The binder covered a patch of the ribonuclease VapC, from Actinomycetota, made up of several helical segments and a loop rich in glycine and proline, with charged side chains around its edges. The binder itself was a helical miniprotein of 79 residues. All structures and binding effects described here were predicted by computation, and none was measured.

Target sequence: MGVRPRYLLDTHVLLWMLAAPSRIPAEPLAELRERRTHLFVSAASAMEVATKTRLGRLPGGEALVAGWEARLAELGVEDLPIDGAAAIAAGAMTWEHRDPFDRLLAAQALRENLTLVTVDSAVLAFPGVRTLTW

Starting binder sequence: GKSLLEKFKEKYGKRFKKLLKEFEKNPDKNDPKLYAAYDKLMIEFEKDKAKLNKKDAKELREAYEKYMSKIFDLAYDKI

Structure prediction before any mutation:
């Protein structure tokens, strides 16, 4: 019963859904693929993907960057822009974790009332953010 | 006559298999020629997939998902 789930994918989970969905266990994958769910991906993840592609660290990265919007549409994932308020919140959060991409994702999840989908233990240790994990 | 889906499923088999073998042989995750070849393949594959309806696009992706997953596992540089 109840509220439609709203998920913010971290970059790694997005990449798994695009290239390696078998790496996601069947139950969470089915949940992420439910028609009623709302999936979001941050502009921070777009920057991380483009950065890893430029550095030669992401196979298929140029294809993904070139077709970014089409690939998100195929998954039914909504692009989530970063405004200045979200960026300030990310910088100001009381959290010892220094990774700016993770801080942006956490801040956006809090501000937009999203559940962050991640398997990163550092992010899972942050008590302020609701998470979906496996 | 072969459907568009069947033509696309036949088009990519040798290319994905060959690239996976090259990724398996070369553990250096920064080989620019290998990454460029895979990016070219993926650009073509995604353009062809976009020509299909939702059901057929899913079937085409699933036909090659194992190769894409293995290449991702071999070459993605986790931080």
């Amino acid at each position: 019963m109840g509220v439609r789930p709203r998920y913010l994918l971290d970059t790694h989970v997005l990449l798994w859904m695009l290239a390696a969905p078998s790496r996601i266990p069947a139950e969470p994958l089915a949940e992420l693929r439910e028609r009623r769910t709302h999936l979001f991906v941050s502009a921070a993840s777009a920057m991380e993907v483009a950065t890893k592609t430029r550095l030669g660290r992401l196979p298929g990265g140029e294809a993904l960057v070139a077709g970014w919007e089409a690939r998100l549409a195929e998954l039914g994932v909504e692009d989530l822009p970063i405004d200045g308020a979200a960026a300030i919140a990310a910088g100001a959060m009381t959290w010892e974790h220094r990774d700016p991409f993770d801080r942006l994702l956490a801040a956006q999840a809090l501000r937009e009332n999203l559940t962050l989908v991640t398997v990163d233990s550092a992010v899972l240790a942050f008590p302020g953010v609701r998470t979906l994990t496996w | 006559g072969k459907s568009l889906l069947e033509k696309f499923k036949e088009k990519y088999g040798k290319r994905f298999k060959k690239l996976l073998k090259e990724f398996e042989k070369n553990p250096d995750k920064n080989d620019p020629k290998l990454y460029a070849a895979y990016d070219k393949l993926m650009i073509e594959f995604e353009k062809d997939k976009a020509k299909l309806n939702k059901k057929d696009a899913k079937e085409l992706r699933e036909a090659y998902e194992k190769y894409m997953s293995k290449i991702f596992d071999l070459a993605y540089d986790k931080i």

The starting design faced the target with its second helix, third helix and C-terminal tail. Each step introduced mutations into the template, meaning the best binder so far, and was compared with it.

Step 1 introduced Ile43Thr + Glu65Val, and predicted binding was weaker. In the template, Ile43 on the second helix had rested against target Ala63, and Glu65 on the third against target Pro21. Threonine offers less nonpolar surface and valine has a shorter reach, so either contact may have suffered. The variant could not be placed reliably on the target, and the template was kept.

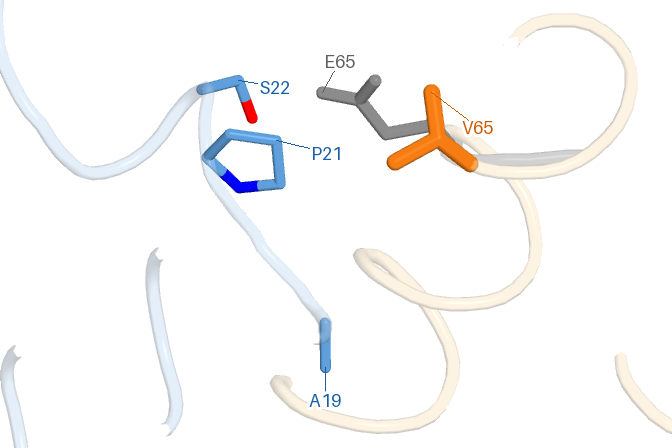
Glu65Val beside target Ala19, Pro21 and Ser22, with the old side chain in gray, the new one in orange and target residues in blue. Only one of the repeated predictions is pictured each time, with dashes for its possible hydrogen bonds; the text counts only contacts that most of the models share.

In step 2, Tyr38Lys + Glu46Ile greatly underperformed in silico. Both positions lay on the second helix, where Tyr38 had covered target Pro59 and Gly60 and Glu46 had formed a salt bridge with target Arg71. No dependable binding mode emerged. Replacing a flat ring with a flexible cation and removing a charge pair were both plausible causes.

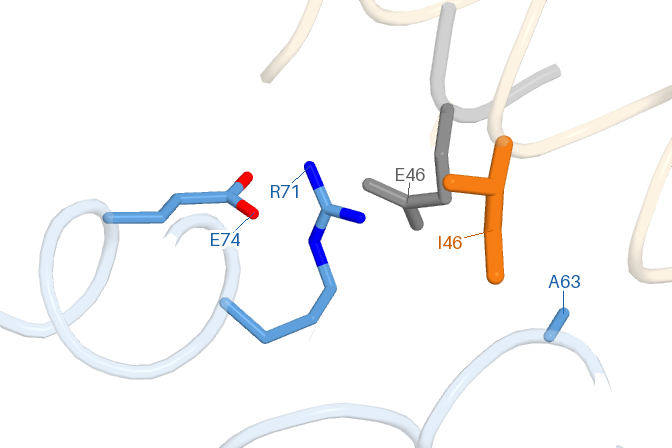
Glu46Ile with target Ala63, Arg71 and Glu74.

Step 3 tested Tyr35Trp + Ser69Met, and the predicted effect was strongly negative. Tyr35, on the second helix, had lain along the target loop from Gly56 to Pro59. Ser69, on the third, had touched target Ala20 and shared a backbone hydrogen bond with Ala19. Both replacements were bulkier and may have crowded the interface, but the modelled complex was too uncertain to show this.

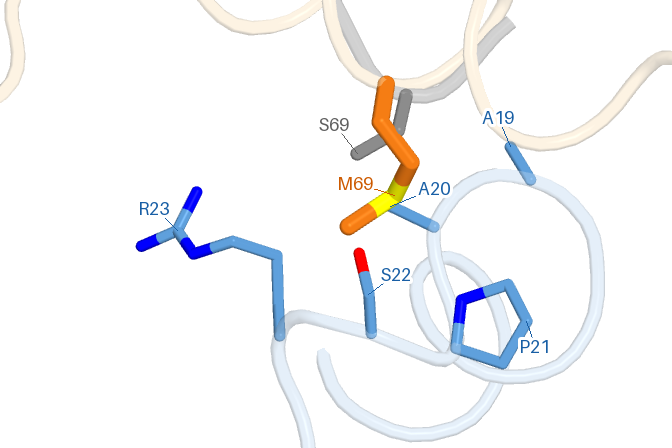
Ser69Met, with the variant superimposed on the earlier design's pose, near target Ala19, Ala20, Pro21 and Arg23.

With Tyr38Phe + Tyr76Trp, step 4 ranked far worse. Tyr76, in the tail, had contacted target His12, Leu15 and Leu58 and hydrogen-bonded to Lys52. Both positions stayed aromatic but lost their hydroxyl groups, and position 76 gained a larger ring. The variant's placement was unreliable, suggesting that aromatic character alone was insufficient at one or both sites.

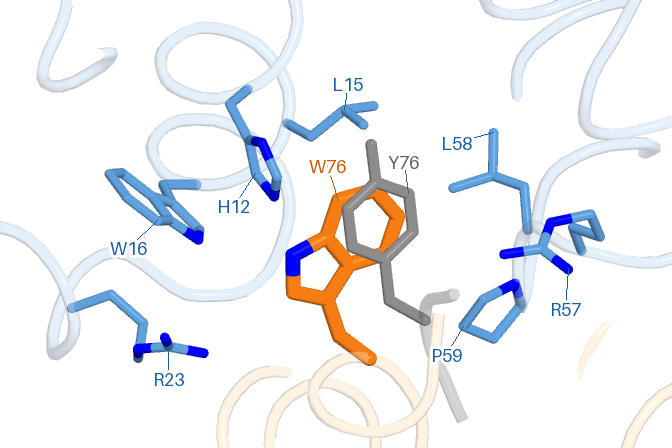
Tyr76Trp among target His12, Leu15, Trp16 and Leu58.

Step 5 made Asp39Asn + Asp73Asn, and predicted binding was stronger. On the second helix, Asp39 had hydrogen-bonded to the target backbone from Gly60 to Ala63 while sitting close to the like-charged Glu62. Asn39 kept the bonds to Gly60, Gly61 and Glu62 without carrying a charge. On the third helix, Asn73 replaced a salt bridge to target Arg23 with a hydrogen bond and close packing. Elsewhere, binder Met42 reached target Gly60, while binder Tyr76 lost its bond to Lys52. Relief of repulsion near Glu62 was a reasonable explanation, although neither mutation was tested alone. This variant became the template.

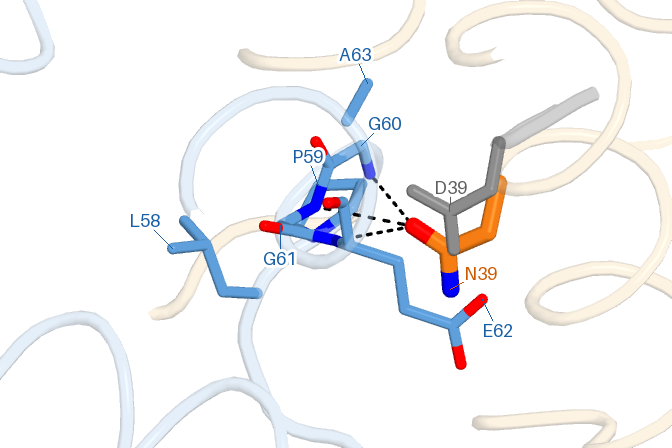
Asp39Asn against the target segment from Leu58 to Ala63.

The step 6 variant, Glu46Ile + Glu65Leu, was expected to be a much weaker binder. It gave up the salt bridge to target Arg71 and altered the side chain lying on target Pro21, and no trustworthy complex was obtained. Each position had now fared poorly twice with a hydrophobic replacement, though always alongside another mutation.

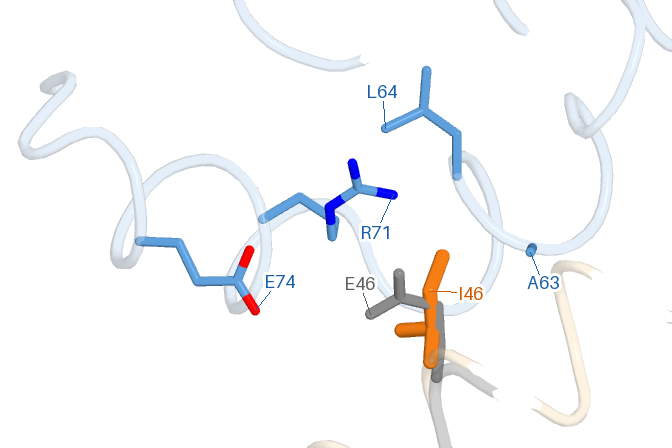
Glu46Ile, with the variant overlaid on the earlier design's pose, near target Ala63, Arg71 and Glu74.

In step 7, Ser69Arg + Ile79Asp underperformed in silico. Arg69 still touched target Ala20 but lacked the backbone bond to Ala19. The terminal Ile79 had only grazed target His12, and Asp79 found no stable partner. Nearby, binder Tyr76 exchanged its hydrogen bond to target His12 for one to Lys52, and binder Asp77 engaged His12. These mixed changes did not clearly explain the decline.

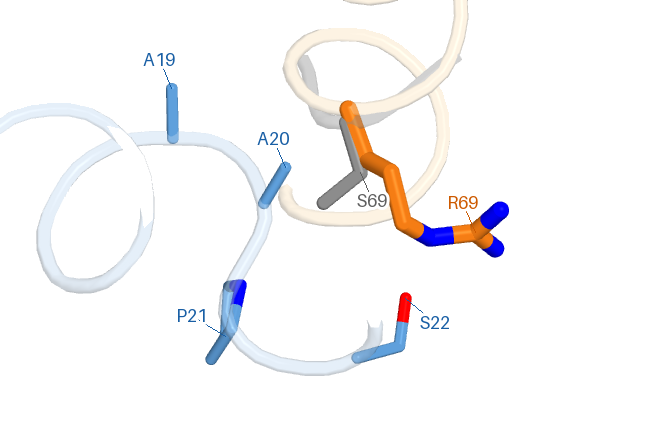
Ser69Arg beside target Ala19, Ala20, Pro21 and Ser22.

For Met42Trp + Ala75Tyr in step 8, the predicted effect was strongly negative. Met42, on the second helix, had sat against target Gly60, and Ala75, on the third, against Pro59. Large rings may not have fitted where the two helices closed around this loop, although the variant had no well-defined position from which to judge.

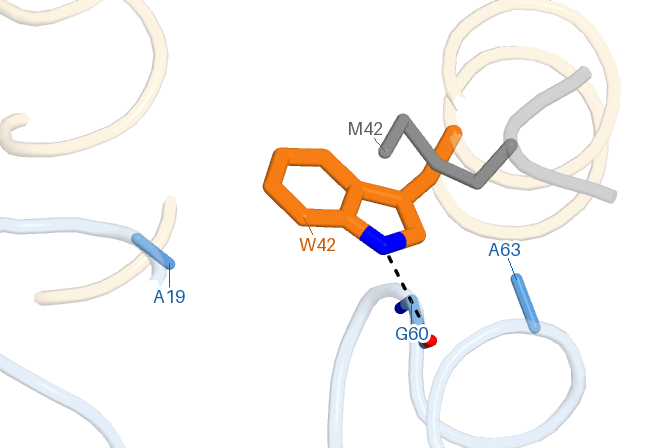
Met42Trp near target Ala19, Gly60 and Ala63.

Step 9 combined Tyr35Ile + Ile43Met and ranked better. Ile35 touched only target Pro59, where the tyrosine had spanned Gly56 to Pro59. Met43 retained the contacts with target Glu62 and Ala63 and extended to Ala66, as suits a longer, flexible side chain on an alanine-rich surface. That reach may have helped, but the gain belonged to the pair. It came despite the loss of hydrogen bonds from binder Asn39 and Ser69 to the backbone of target Glu62 and Ala19, respectively. Both mutations were carried forward.

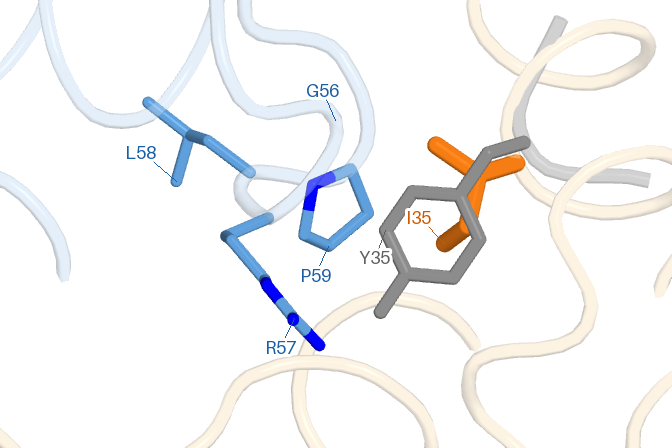
Tyr35Ile alongside target Gly56, Arg57, Leu58 and Pro59.

In step 10, Lys49Arg + Lys78Asp outperformed the template in silico. Arg49, on the second helix, preserved the salt bridge to target Glu74, although it lay near the like-charged Arg71. Binder Glu46 was no longer close to Glu74. In the tail, Lys78 had brushed target His12, Trp16 and Val119, and Asp78 made similarly faint contact with His12 and Lys52. An acid may have suited this basic neighborhood better, but the contacts offered little firm evidence. The variant became the new template.

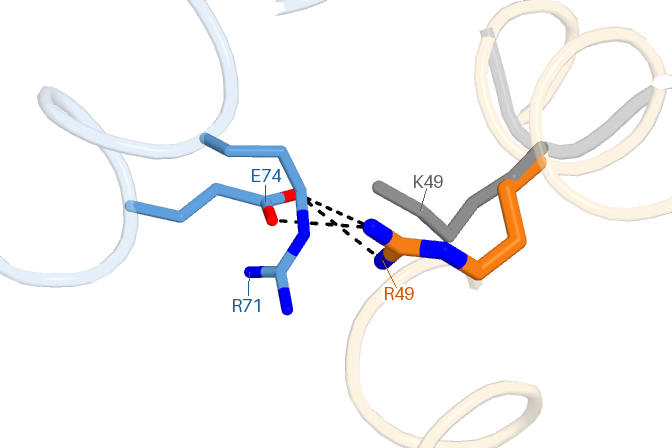
Lys49Arg with target Arg71 and Glu74.

After Ile35Leu + Arg49Gln in step 11, predicted binding was much weaker. Leu35 contacted target Pro59 as the isoleucine had, whereas the neutral Gln49 lost the salt bridge to target Glu74 and made no lasting contact. Binder Ser69 also slipped away from target Ala20. The missing charge pair was the more evident explanation, though the leucine could not be excluded.

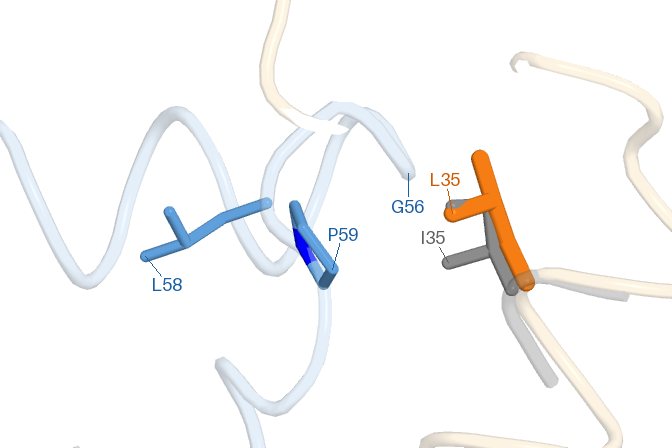
Ile35Leu near target Gly56, Leu58 and Pro59.

Step 12, Asn39Lys + Phe72Met, ranked far worse. Asn39 had hydrogen-bonded to the backbone of target Gly60 and Gly61, and Phe72, on the third helix, had nestled among target Ala19, Ala20, Leu58 and Pro59. Lysine lacks the compact amide and methionine the broad ring, so two central contacts were probably disturbed together. The prediction gave no credible arrangement of the two proteins.

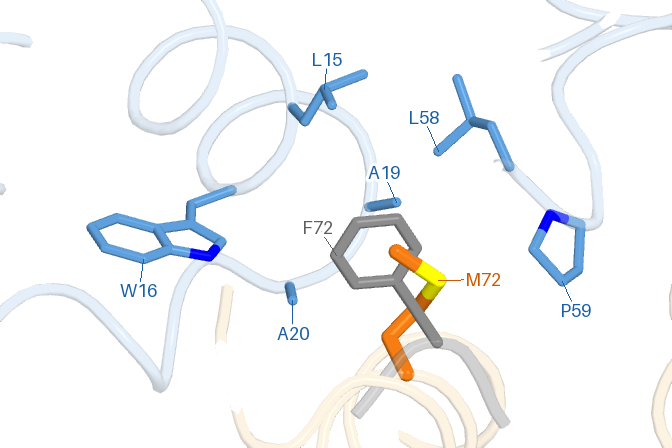
Phe72Met among target Leu15, Ala19, Ala20, Leu58 and Pro59.

Step 13 introduced Arg49Val + Arg61Tyr, giving a design expected to be a much weaker binder. Val49 made no steady contact, so the bridge to target Glu74 was again absent. On the third helix, Arg61 had hydrogen-bonded to the backbone of target Leu18 and leaned against target Arg71, whereas Tyr61 only skimmed Arg71. Binder Ser69 also lost its hold on target Ala19 and Ala20. Together with step 11, this suggested a need for positive charge at position 49.

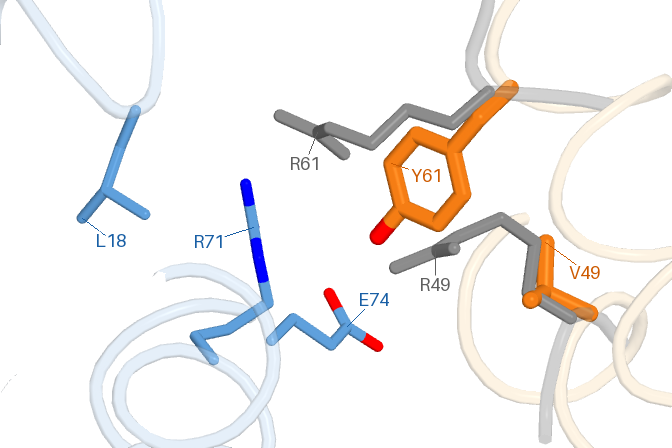
Arg61Tyr and Arg49Val with target Leu18, Arg71 and Glu74.

For Pro32Lys + Ile79Gln in step 14, the predicted effect was positive. Pro32, on the second helix, had made no consistent contact, and Lys32 lightly touched target Leu55 and Gly56. The backbone of Ile79 had hydrogen-bonded to target Lys52, while Gln79 had no fixed partner. Binder Tyr76 now packed against and hydrogen-bonded to Lys52, and binder Ile35 reached target Arg57. The benefit may therefore have been indirect, arising from better seating of neighboring residues. Both mutations entered the template.

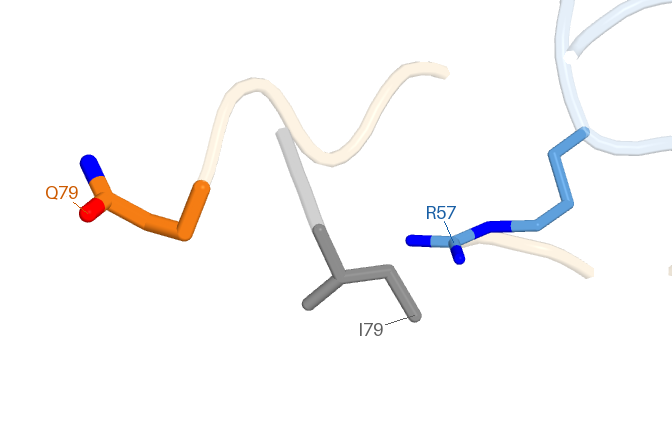
Ile79Gln with target Arg57.

In step 15, Asn39Phe + Met42Gln underperformed by a wide margin in silico. A phenylalanine side chain could not reproduce the hydrogen bonds from Asn39 to target Gly60 and Gly61, and glutamine put a polar group where Met42 had covered Gly60. Either could have been responsible, and the variant's binding mode remained unresolved.

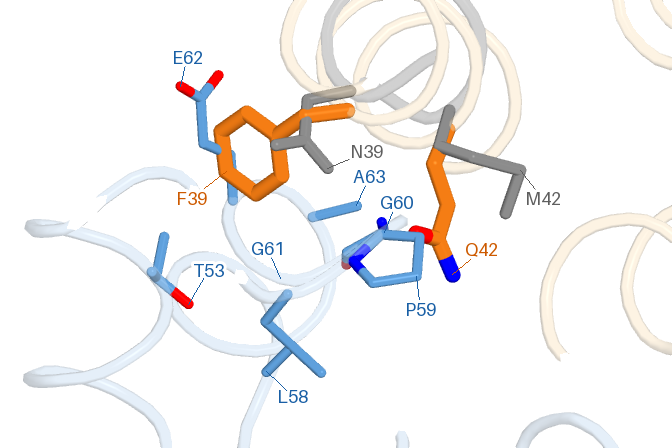
Asn39Phe and Met42Gln, with the variant superimposed on the earlier design's pose, near target Pro59, Gly60, Gly61 and Glu62.

With Tyr76Asp + Asp78Glu in step 16, predicted binding was essentially unchanged. Asp76 kept a hydrogen bond to target His12, gave up the tyrosine's contacts with Leu15, Lys52, Leu58 and Pro59, and gained a hydrogen bond to Trp16 and a salt bridge to Arg23. Asp78 had by then been bridging to Arg23 and bonding to His12 through its backbone, and Glu78 did neither. Binder Asp77, however, now also paired with Arg23. New polar contacts apparently offset the lost packing, and the template was retained.

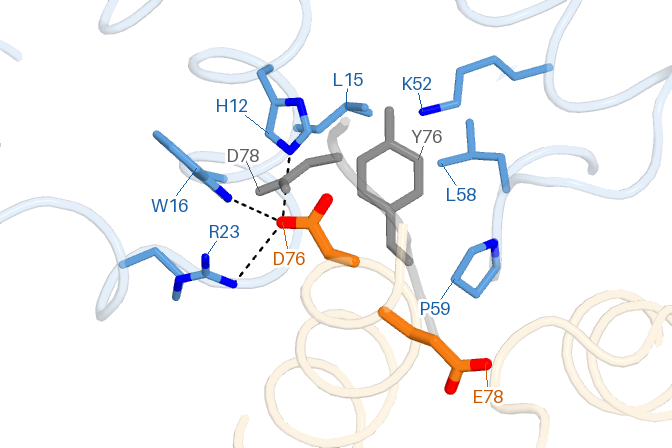
Tyr76Asp and Asp78Glu near target His12, Trp16, Arg23 and Lys52.

Step 17 made Asn30Ala + Phe72Leu and ranked worse. Asn30, in the loop before the second helix, had only glanced off target Arg57, and Ala30 made no regular contact. Phe72 had touched target Leu15, Ala19, Ala20 and Pro59, but Leu72 reached only Leu15. Binder Glu46 also parted from target Ala63. Poorer filling of the hydrophobic site by leucine was the likeliest cause.

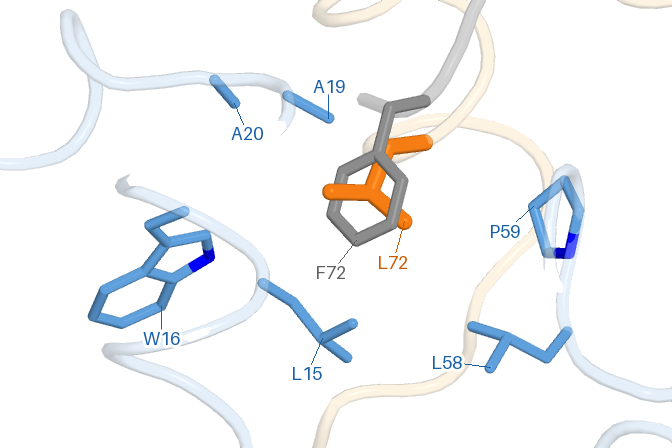
Phe72Leu among target Leu15, Ala19, Ala20 and Pro59.

The best design overall was the step 14 variant, which carried Pro32Lys + Tyr35Ile + Asp39Asn + Ile43Met + Lys49Arg + Asp73Asn + Lys78Asp + Ile79Gln. It ranked far better than the starting design, and its interface was predicted with confidence.

Final binder sequence: GKSLLEKFKEKYGKRFKKLLKEFEKNPDKNDKKLIAAYNKLMMEFEKDRAKLNKKDAKELREAYEKYMSKIFNLAYDDQ

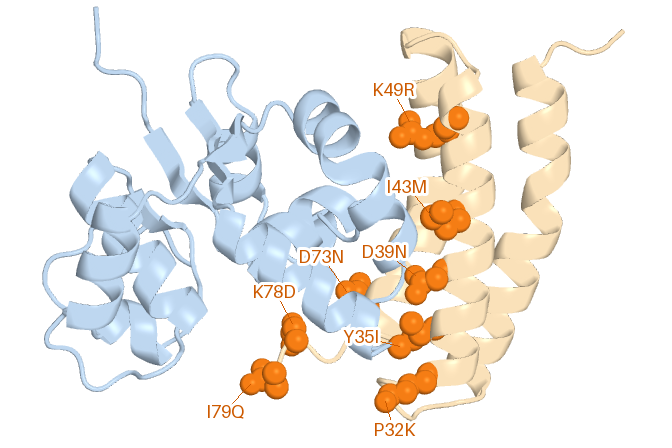
The whole final complex, with the target in pale blue, the binder in pale orange and side chains that differ from the start as orange spheres.

The predictions favored a binder that closely enclosed the target loop around Pro59 and Gly60, using Tyr38, Met42 and the small Ala75, with Ile35 beside target Gly56 and Arg57. They favored a neutral amide at binder position 39 to bond with the loop backbone near the acidic Glu62, and methionine at 43 to reach along target Ala63 and Ala66. Binder position 72 did best with an aromatic ring between target Leu15, Ala19, Ala20 and Pro59. At the edges, they favored a positive side chain at binder position 49 facing target Glu74, with Asn73 and Asp78 facing target Arg23. Binder position 76 accepted either a tyrosine that packed and hydrogen-bonded or, in a rearranged tail, an aspartate.

The predictions disfavored added bulk at binder positions 35, 39, 42, 69 and 75, replacement of Tyr38 or Phe72, hydrophobic substitutes for Glu46 or Glu65, and loss of the charge at 49. Because every step changed two residues, each of these preferences remained an inference from paired mutations.